# Mutating a minibinder against TrpC

The target is indole-3-glycerol phosphate synthase TrpC from Flavobacteriales.

Target sequence: MTILDKIIERKKQELEVSKTKVCLQQLKDSEFFNRETISLKNTLKSKSGIIAEFKRQSPSKGIINNQFSSLEVVTAYEKFGATAVSILTDYDFFGGNFEDIISVRNHINIPILRKDFMINYYQFYEAKAIGADVVLLIAACLSP

Starting binder: MKTELEKRVEKLLEKAKEEYRRQGNKTFEVVDEGDDIKFYYIDPTKYIGVFIDEEGDLYVDFNKMSIEEVIELVNQ

A model of the two together, with the target as the first chain:
């Protein structure tokens, strides 16, 4: 069983719980869901193509950052010239969470890419609800 | 006055800008893994509301595609 297989198994369990706690309509009614998103495509046309990633840990490296908030790091990324940022939201394997995007959304003016393991349409609604502009679809996670 | 975090981020982004110029202005994600800095290139020319990176992963831009349009795309 690969590390990706383990991540997907845990994500299925996580989503089953998430769906019972927050229904799709509650996501659609959230503060950020109907905001006008910032286009990554347009931003990359007018600025450099540098996307800077915020990640607390990974399966392969262990802990990378346990001292600095997403707000501190991401605002610094913007200050020093990143054109967009990506933020990991997987908790079990990467130490991320939704607050890492929510807390940053109104403090930067560049696109936010949510990086997570998308296996269910519910997660697209989650992404918009927390304030992401872009989502990652991992080829290995796309069964059809 | 720069904090330790800002000094580290500034250095990271300086390296990213050098890489951007070196590669002929290609789009990439820069990743600081603590002991290493990695660049993951994205091909924006294959973008139809979606970027494709070198692993074939898709970046879906909600400014260009509604959730319903993304679901329709994934089901093709």
């Amino acid at each position: 069983m690969t590390i990706l297989d383990k991540i997907i198994e845990r994500k299925k369990q996580e989503l089953e719980v998430s769906k019972t706690k927050v229904c799709l309509q509650q996501l659609k009614d959230s503060e950020f869901f109907n905001r006008e998103t910032i286009s990554l495509k347009n931003t990359l046309k007018s600025k450099s193509g540098i996307i800077a990633e915020f990640k607390r840990q990974s399966p392969s490296k262990g802990i990378i950052n346990n001292q600095f908030s997403s707000l501190e790091v991401v605002t610094a990324y913007e200050k020093f010239g990143a054109t967009a940022v990506s933020i990991l939201t997987d908790y079990d394997f990467f130490g991320g969470n939704f607050e890492d995007i929510i807390s940053v959304r109104n403090h930067i003016n560049i696109p936010i890419l949510r990086k997570d393991f998308m296996i269910n349409y519910y997660q697209f609604y989650e992404a918009k609800a927390i304030g992401a502009d872009v989502v990652l679809l991992i080829a290995a996670c796309l069964s059809p | 006055m720069k904090t330790e975090l800002e000094k580290r981020v500034e250095k990271l982004l300086e390296k990213a800008k050098e890489e951007y110029r070196r590669q002929g202005n290609k789009t990439f994600e820069v990743v600081d893994e603590g002991d290493d800095i990695k660049f993951y290139y994205i091909d924006p020319t294959k973008y139809i509301g979606v970027f494709i990176d070198e692993e074939g992963d898709l970046y879906v831009d909600f400014n260009k595609m509604s959730i319903e349009e993304v679901i329709e795309l994934v089901n093709q």

All structures and effects on binding below were computed, and none was measured.

## 1. E55Q and K64R

Relative to the starting design, E55Q with K64R was predicted to leave complex formation unaffected. Binder Glu55 had only grazed target Ala139, and glutamine made no lasting contact. Binder Lys64 had rested against target Lys41 and hydrogen-bonded to Asn42. Arginine kept the first contact, lost the bond and put its positive charge near Lys41, at no apparent net cost. The starting design remained the current lead.

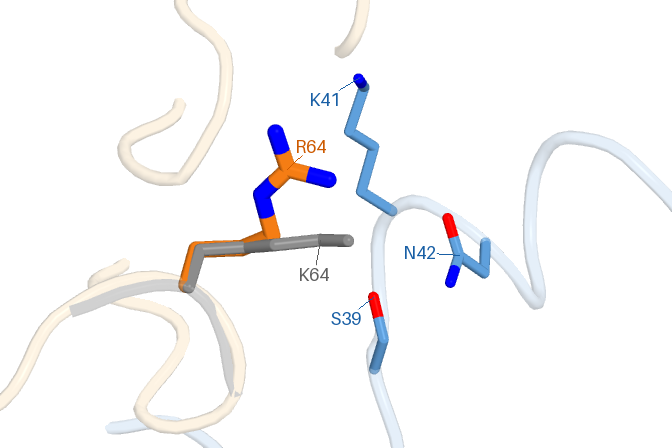
K64R beside target Ser39, Lys41 and Asn42, with the old side chain gray, the new one orange and target residues blue. Only one of the repeated predictions is pictured each time, with dashes for its possible hydrogen bonds; the text counts only contacts that most of the models share.

## 2. A16L and F51V

For the A16L/F51V variant, predicted binding strength shrank sharply. Leu16 in the binder's first helix met target Ile50, as alanine had. On the binder's third strand, however, Phe51 had covered target Leu40, Lys41 and Leu44, and valine made no stable contact. Stripping the ring from this largely nonpolar patch was the likelier cause, though a bulkier residue 16 may have contributed. Neither mutation was kept.

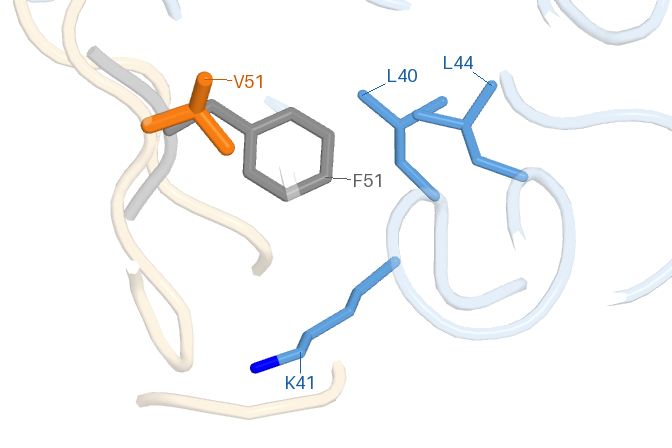
F51V with target Leu40, Lys41 and Leu44.

## 3. I42L and F62L

Following I42L and F62L, the modelled complex showed improved binding. Binder residue 42 only brushed target Ile51 before and after. Binder Leu62 kept phenylalanine's backbone hydrogen bond to target Asp133 and its packing against Asp133 and Val135, but no longer reached Phe124 or Lys128. Elsewhere, binder Val74 met target Leu137, and binder Tyr20 bonded to the backbone of target Gly49. Small adjustments like these may have helped, but neither mutation could be credited alone. This variant became the current lead.

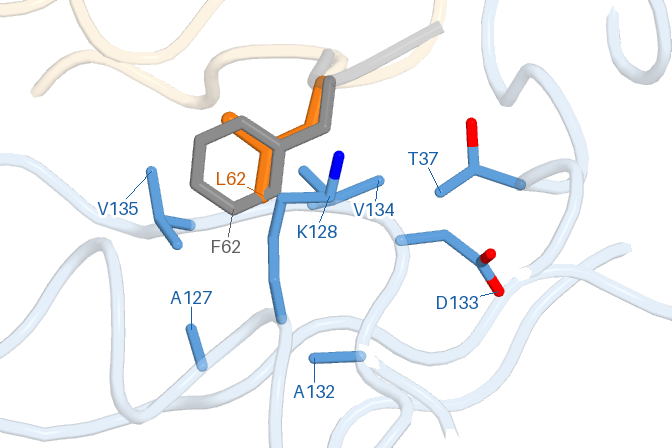
F62L among target residues including Lys128, Asp133 and Val135.

## 4. K2M and F28L

Once K2M and F28L were made, the binder was expected to grip the target more tightly than the current lead did. Binder Met2 lay against target Phe80, as lysine had. Binder Leu28 preserved the backbone hydrogen bonds to target Gly49 and Ile51 and the contact with Ile50. Uncharged methionine might suit an aromatic neighbour better, but such similar contacts left the gain unexplained. Both mutations were carried forward into the new lead.

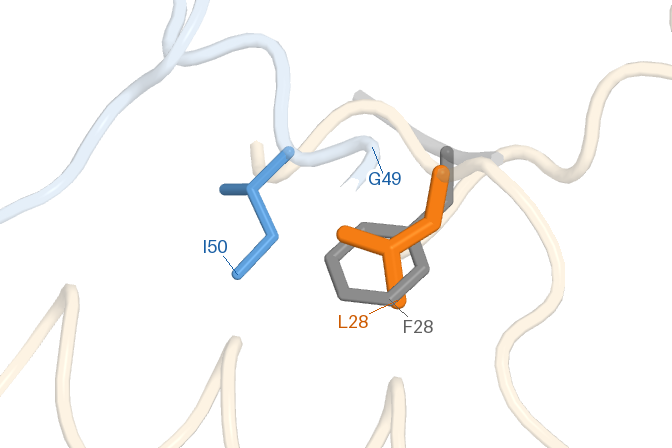
F28L next to target Gly49 and Ile50.

## 5. K26E and I48E

For K26E with I48E, the model expected binding to hold. Binder loop residue 26 stayed at the fringe of target Gly49 despite its reversed charge. Binder Glu48 leaned on target Lys41, as isoleucine had, and added a salt bridge. Exposed ion pairs often yield little because both partners must shed water, which may have applied here. The current lead stayed.

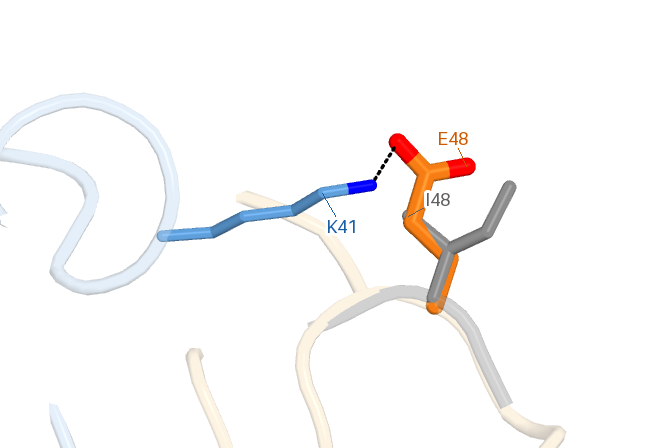
I48E alongside target Lys41.

## 6. V30I and L58P

The V30I/L58P variant was predicted to bind far more weakly than the current lead. Binder Ile30 retained valine's backbone bonds to target Ile51 and Glu53 and its contact with Ala52. Leu58, on the binder's fourth strand, had both packed and paired backbones with target Leu137. Proline lost those interactions and ended up by target Phe33, Tyr125 and Lys128 as the binder repositioned. Lacking an amide hydrogen and bending the chain, proline probably broke the strand pairing. The pair was dropped.

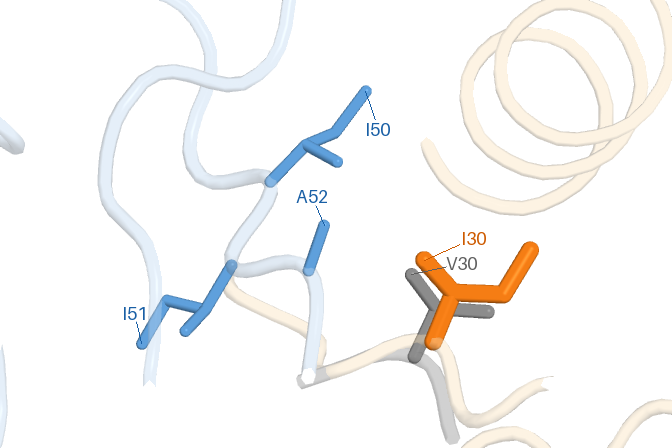
V30I with target Ile50, Ile51 and Ala52.

## 7. L28F and I48P

Relative to the current lead, L28F with I48P seemed in the model to leave complex formation unaffected. Restored binder Phe28 made the same contacts as leucine with target Gly49, Ile50 and Ile51, so leucine looked dispensable to the gain in variant 4. Binder Pro48 largely withdrew from target Lys41, suggesting that this loop contact mattered little. The lead was unchanged.

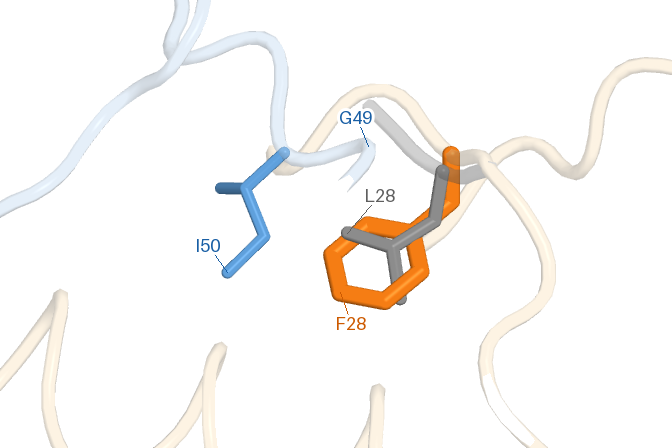
L28F beside target Gly49 and Ile50.

## 8. F39Y and L62F

For the F39Y/L62F variant, computed binding strength persisted. Binder residue 39 had no consistent target contact in either form. Binder Phe62 regained target Phe124 and Lys128 while still holding Asp133 and Val135, but binder Val74 lost target Leu137. Either hydrophobic residue appeared acceptable at 62, so F62L alone was an unconvincing explanation for variant 3. Neither mutation was adopted.

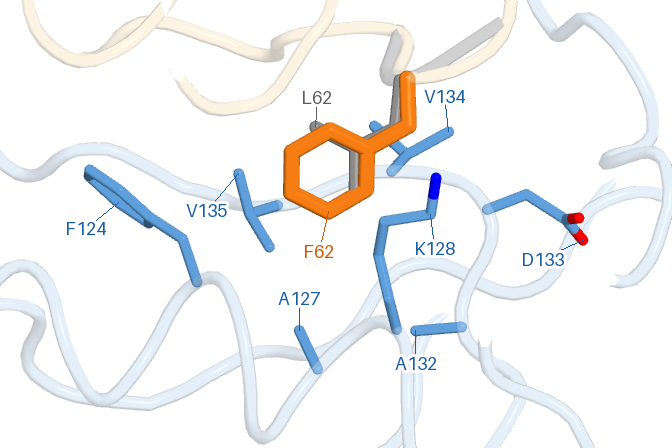
L62F with target residues including Phe124, Lys128, Asp133 and Val135.

## 9. V30H and I48E

Following V30H and I48E, the complex showed severely impaired binding in the prediction. Binder Glu48 again formed a salt bridge with target Lys41, as it had without net harm in variant 5, which pointed to position 30. Binder His30 kept the backbone bond to target Ile51 but lost both the bond to Glu53 and the packing against Ala52. A polar ring probably fitted poorly where a branched aliphatic side chain had sat. The current lead stood.

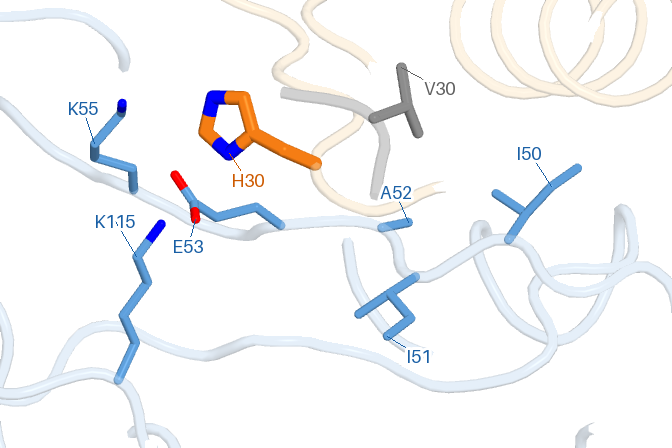
V30H with target residues including Ile51, Ala52 and Glu53.

## 10. K17S and V31Y

With K17S and V31Y, the modelled binder gripped about as tightly as the current lead. Binder Lys17 had lain against target Ile50 and bonded to the Phe80 backbone, whereas short serine scarcely reached Ile50. Binder Tyr31 kept valine's contact with target Glu53 and added a hydrogen bond to Lys115. The loss and gain may have cancelled, or both may have been minor. The lead was retained.

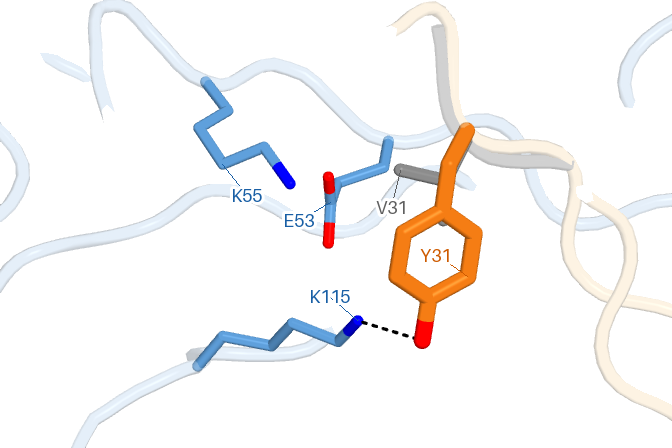
V31Y near target Glu53, Lys55 and Lys115.

## 11. L28I and V30I

For L28I with V30I, binding was expected to hold. Both isoleucines preserved the backbone bonds of the binder's first strand to target Gly49, Ile51 and Glu53, along with packing against Ile50 and Ala52. Beta-branched residues generally suit strands, and this tolerance further implicated L58P in variant 6. The current lead stayed in place.

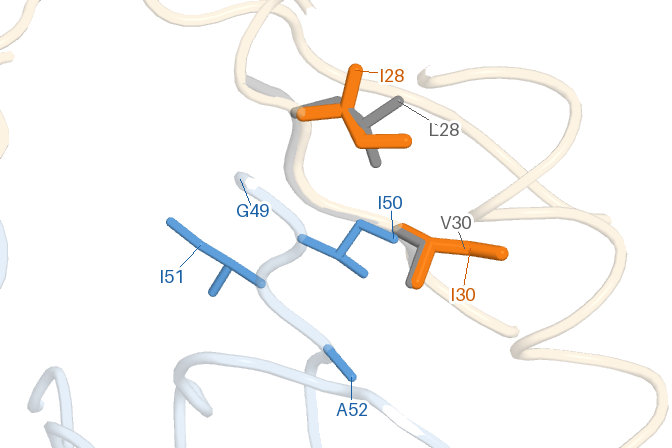
L28I and V30I along target Gly49, Ile50, Ile51 and Ala52.

## 12. T27D and E29K

The T27D/E29K variant showed much weaker predicted binding than the current lead. Binder Asp27 kept threonine's contacts with target Leu44 and Gly49 and added a bond to the Gly49 backbone. Binder Glu29 had hydrogen-bonded to target Ser86 and formed a salt bridge with Lys115, despite sitting near Glu53. Lysine paired with Glu53 instead, lost Ser86 and faced the like charge of Lys115. That looked a poor trade, though placing charged Asp27 by nonpolar Leu44 may also have hurt. Both were discarded.

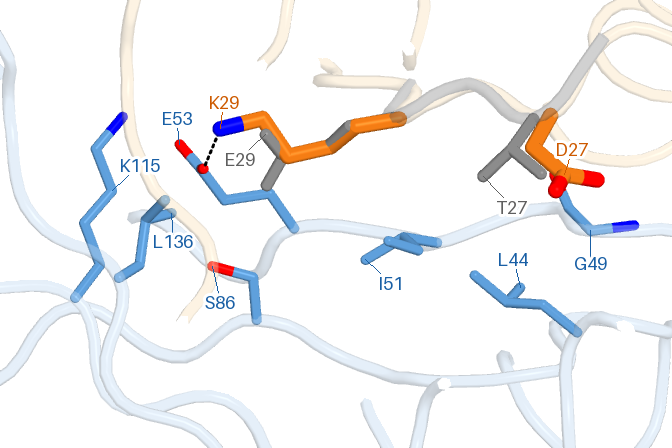
T27D and E29K with target residues including Leu44, Gly49, Glu53, Ser86 and Lys115.

## 13. L12E and V60T

Relative to the current lead, L12E with V60T was computed to strongly disfavor complex formation. Binder Leu12 had rested on target Tyr77, which glutamate hardly reached. Binder Val60 had paired backbones with target Val135 and touched Leu137, but threonine held no stable contact, and the binder settled differently. Both mutations put polar groups at hydrophobic contacts, so either could have been responsible. The lead did not change.

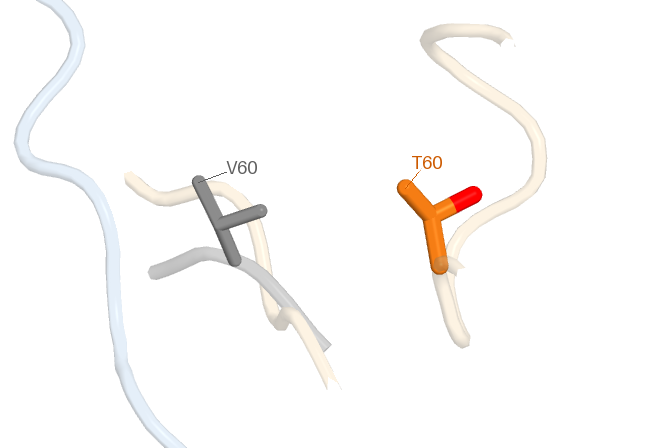
V60T, with the old binder overlaid on the new pose and no target residue near enough to draw.

## 14. Y59F and V60L

For the Y59F/V60L variant, modelled binding strength shrank greatly. Binder Phe59 still met target Leu113 and Leu136. Binder Leu60 kept its backbone bond to target Val135 and packed against both Val135 and Leu137. Elsewhere, binder Phe51 lost target Lys41, and binder Asp61 lost its packing with target Leu40. Leucine's different shape or the missing tyrosine hydroxyl may have disturbed the fit, but the contacts offered no clear cause. Neither mutation was kept.

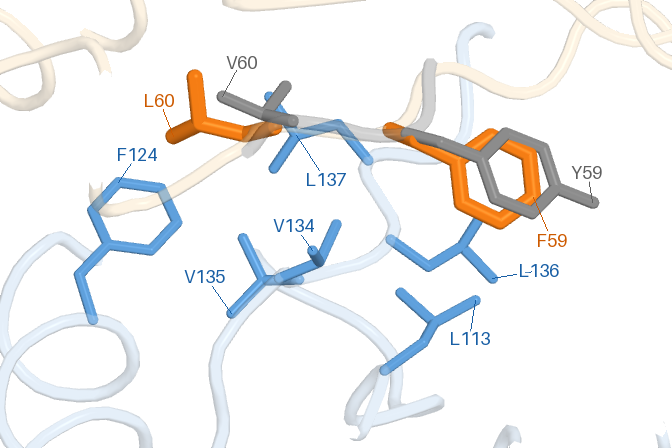
Y59F and V60L with target residues including Leu113, Val135, Leu136 and Leu137.

## 15. T27L and E33W

Following T27L and E33W, predicted binding was essentially unchanged. Binder Leu27 added target Ile51 to its contacts with Leu44 and Gly49. Binder Trp33 gave up glutamate's salt bridge to target Lys55, escaped the like charge of Glu53, and lay against Lys55 and Lys61. Aromatic rings can pack well along lysine side chains, which may have offset the lost ion pair. The current lead remained.

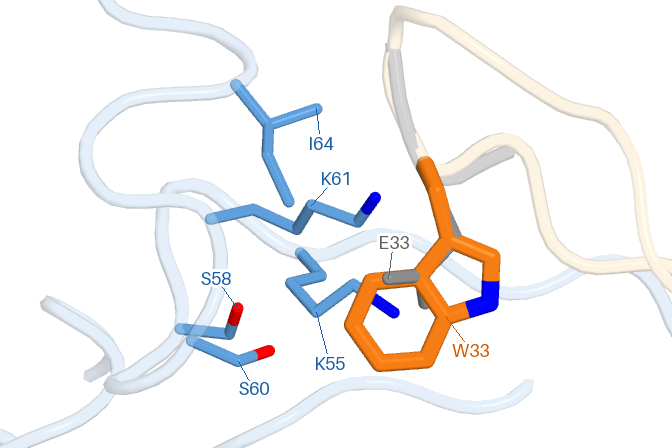
E33W with target residues including Lys55 and Lys61.

## 16. D61E and N63I

Once D61E and N63I were made, the binder was expected to grip far more loosely than the current lead. Binder Asp61 had hydrogen-bonded to target Ser39 and the backbone of Leu40 and Lys41, while binder Asn63 had bonded to target Thr37. Glu61 found no lasting partner, and Ile63 landed by target Leu136 and Leu137 as the binder moved. This network probably needed short polar side chains, since glutamate adds length and isoleucine's side chain cannot hydrogen-bond. The two effects could not be separated, and both mutations were dropped.

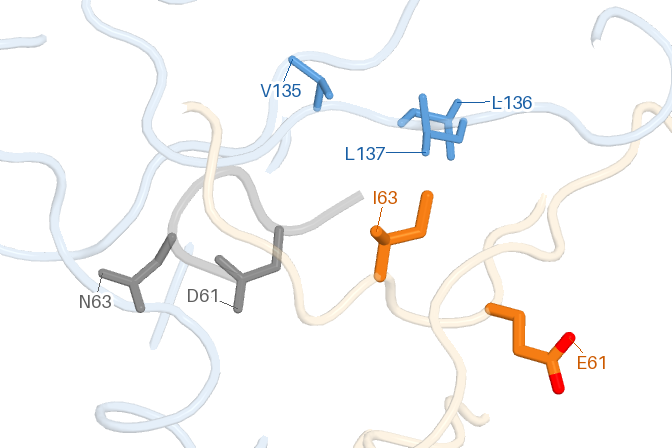
D61E and N63I near target Val135, Leu136 and Leu137, with the old binder overlaid on the new pose.

## 17. E33D and D57S

For E33D with D57S, the model expected binding to stay level. Binder Asp33 reproduced glutamate's contacts, including the salt bridge to target Lys55. Binder Ser57 lost aspartate's bond to the target Ala139 backbone and only skimmed Leu136, Leu137 and Ile138, suggesting that this end of the strand was forgiving. The lead stayed.

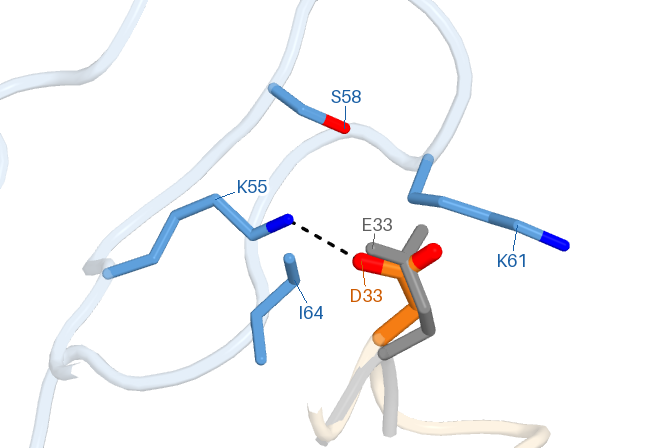
E33D beside target Lys55, Ser58, Lys61 and Ile64.

## 18. E29F and E55V

The E29F/E55V variant was predicted to bind more weakly than the current lead. Binder residue 55 remained marginal to target Ala139. Binder Phe29 packed against target Ile51, Ser86 and Leu113, but forfeited the hydrogen bond to Ser86 and the salt bridge to Lys115. As in variant 12, losing those polar partners plausibly outweighed relieving the repulsion from target Glu53. The pair was not adopted.

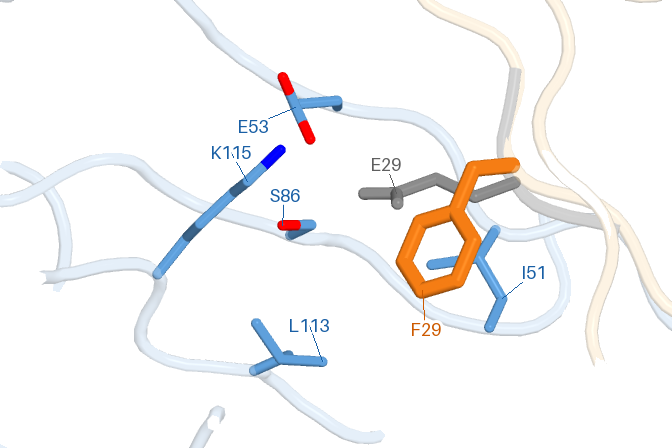
E29F with target Ile51, Glu53, Ser86, Leu113 and Lys115.

## What this target wants from a binder

Variant 4 was the best design overall. It carried K2M, F28L, I42L and F62L, and its confidently modelled interface was predicted to bind far better than the start.

Final binder: MMTELEKRVEKLLEKAKEEYRRQGNKTLEVVDEGDDIKFYYLDPTKYIGVFIDEEGDLYVDLNKMSIEEVIELVNQ

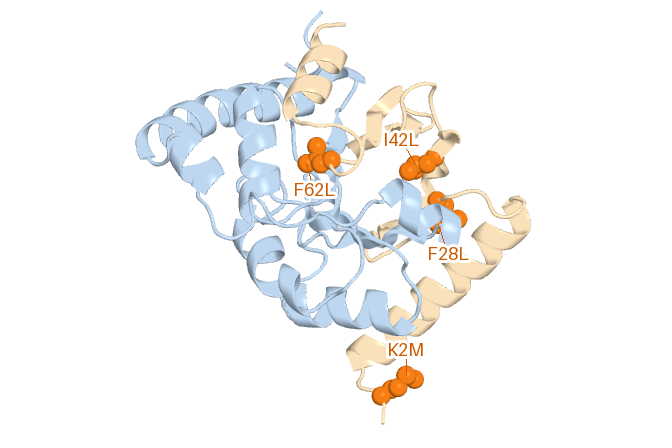
The final complex, with the target pale blue, the binder pale orange and side chains differing from the start as orange spheres.

The predictions favored two paired strands: binder residues 28 and 30 along target Gly49 to Glu53, and binder 58, 60 and 62 along target Asp133 to Leu137. These preferred hydrophobic side chains, with valine or isoleucine at 30, the original Leu58, Tyr59 and Val60, and some latitude at 28 and 62. Binder Phe51 covered target Leu40 and Leu44. The binder's helices supplied further nonpolar packing around target Tyr77, Phe80 and Phe124, though most of it went untested.

Among polar residues, the predictions favored binder Glu29 facing target Ser86 and Lys115, and binder Asp61 and Asn63 bonding to target Thr37, Ser39 and the adjacent backbone. Binder positions 33, 48, 57 and 64 tolerated substitution without a predicted gain.

With the caution that mutations came in pairs, the predictions argued against proline in a paired strand, polar residues at 30 or 60, a small residue at 51, and giving up the hydrogen bonds at 29, 61 and 63.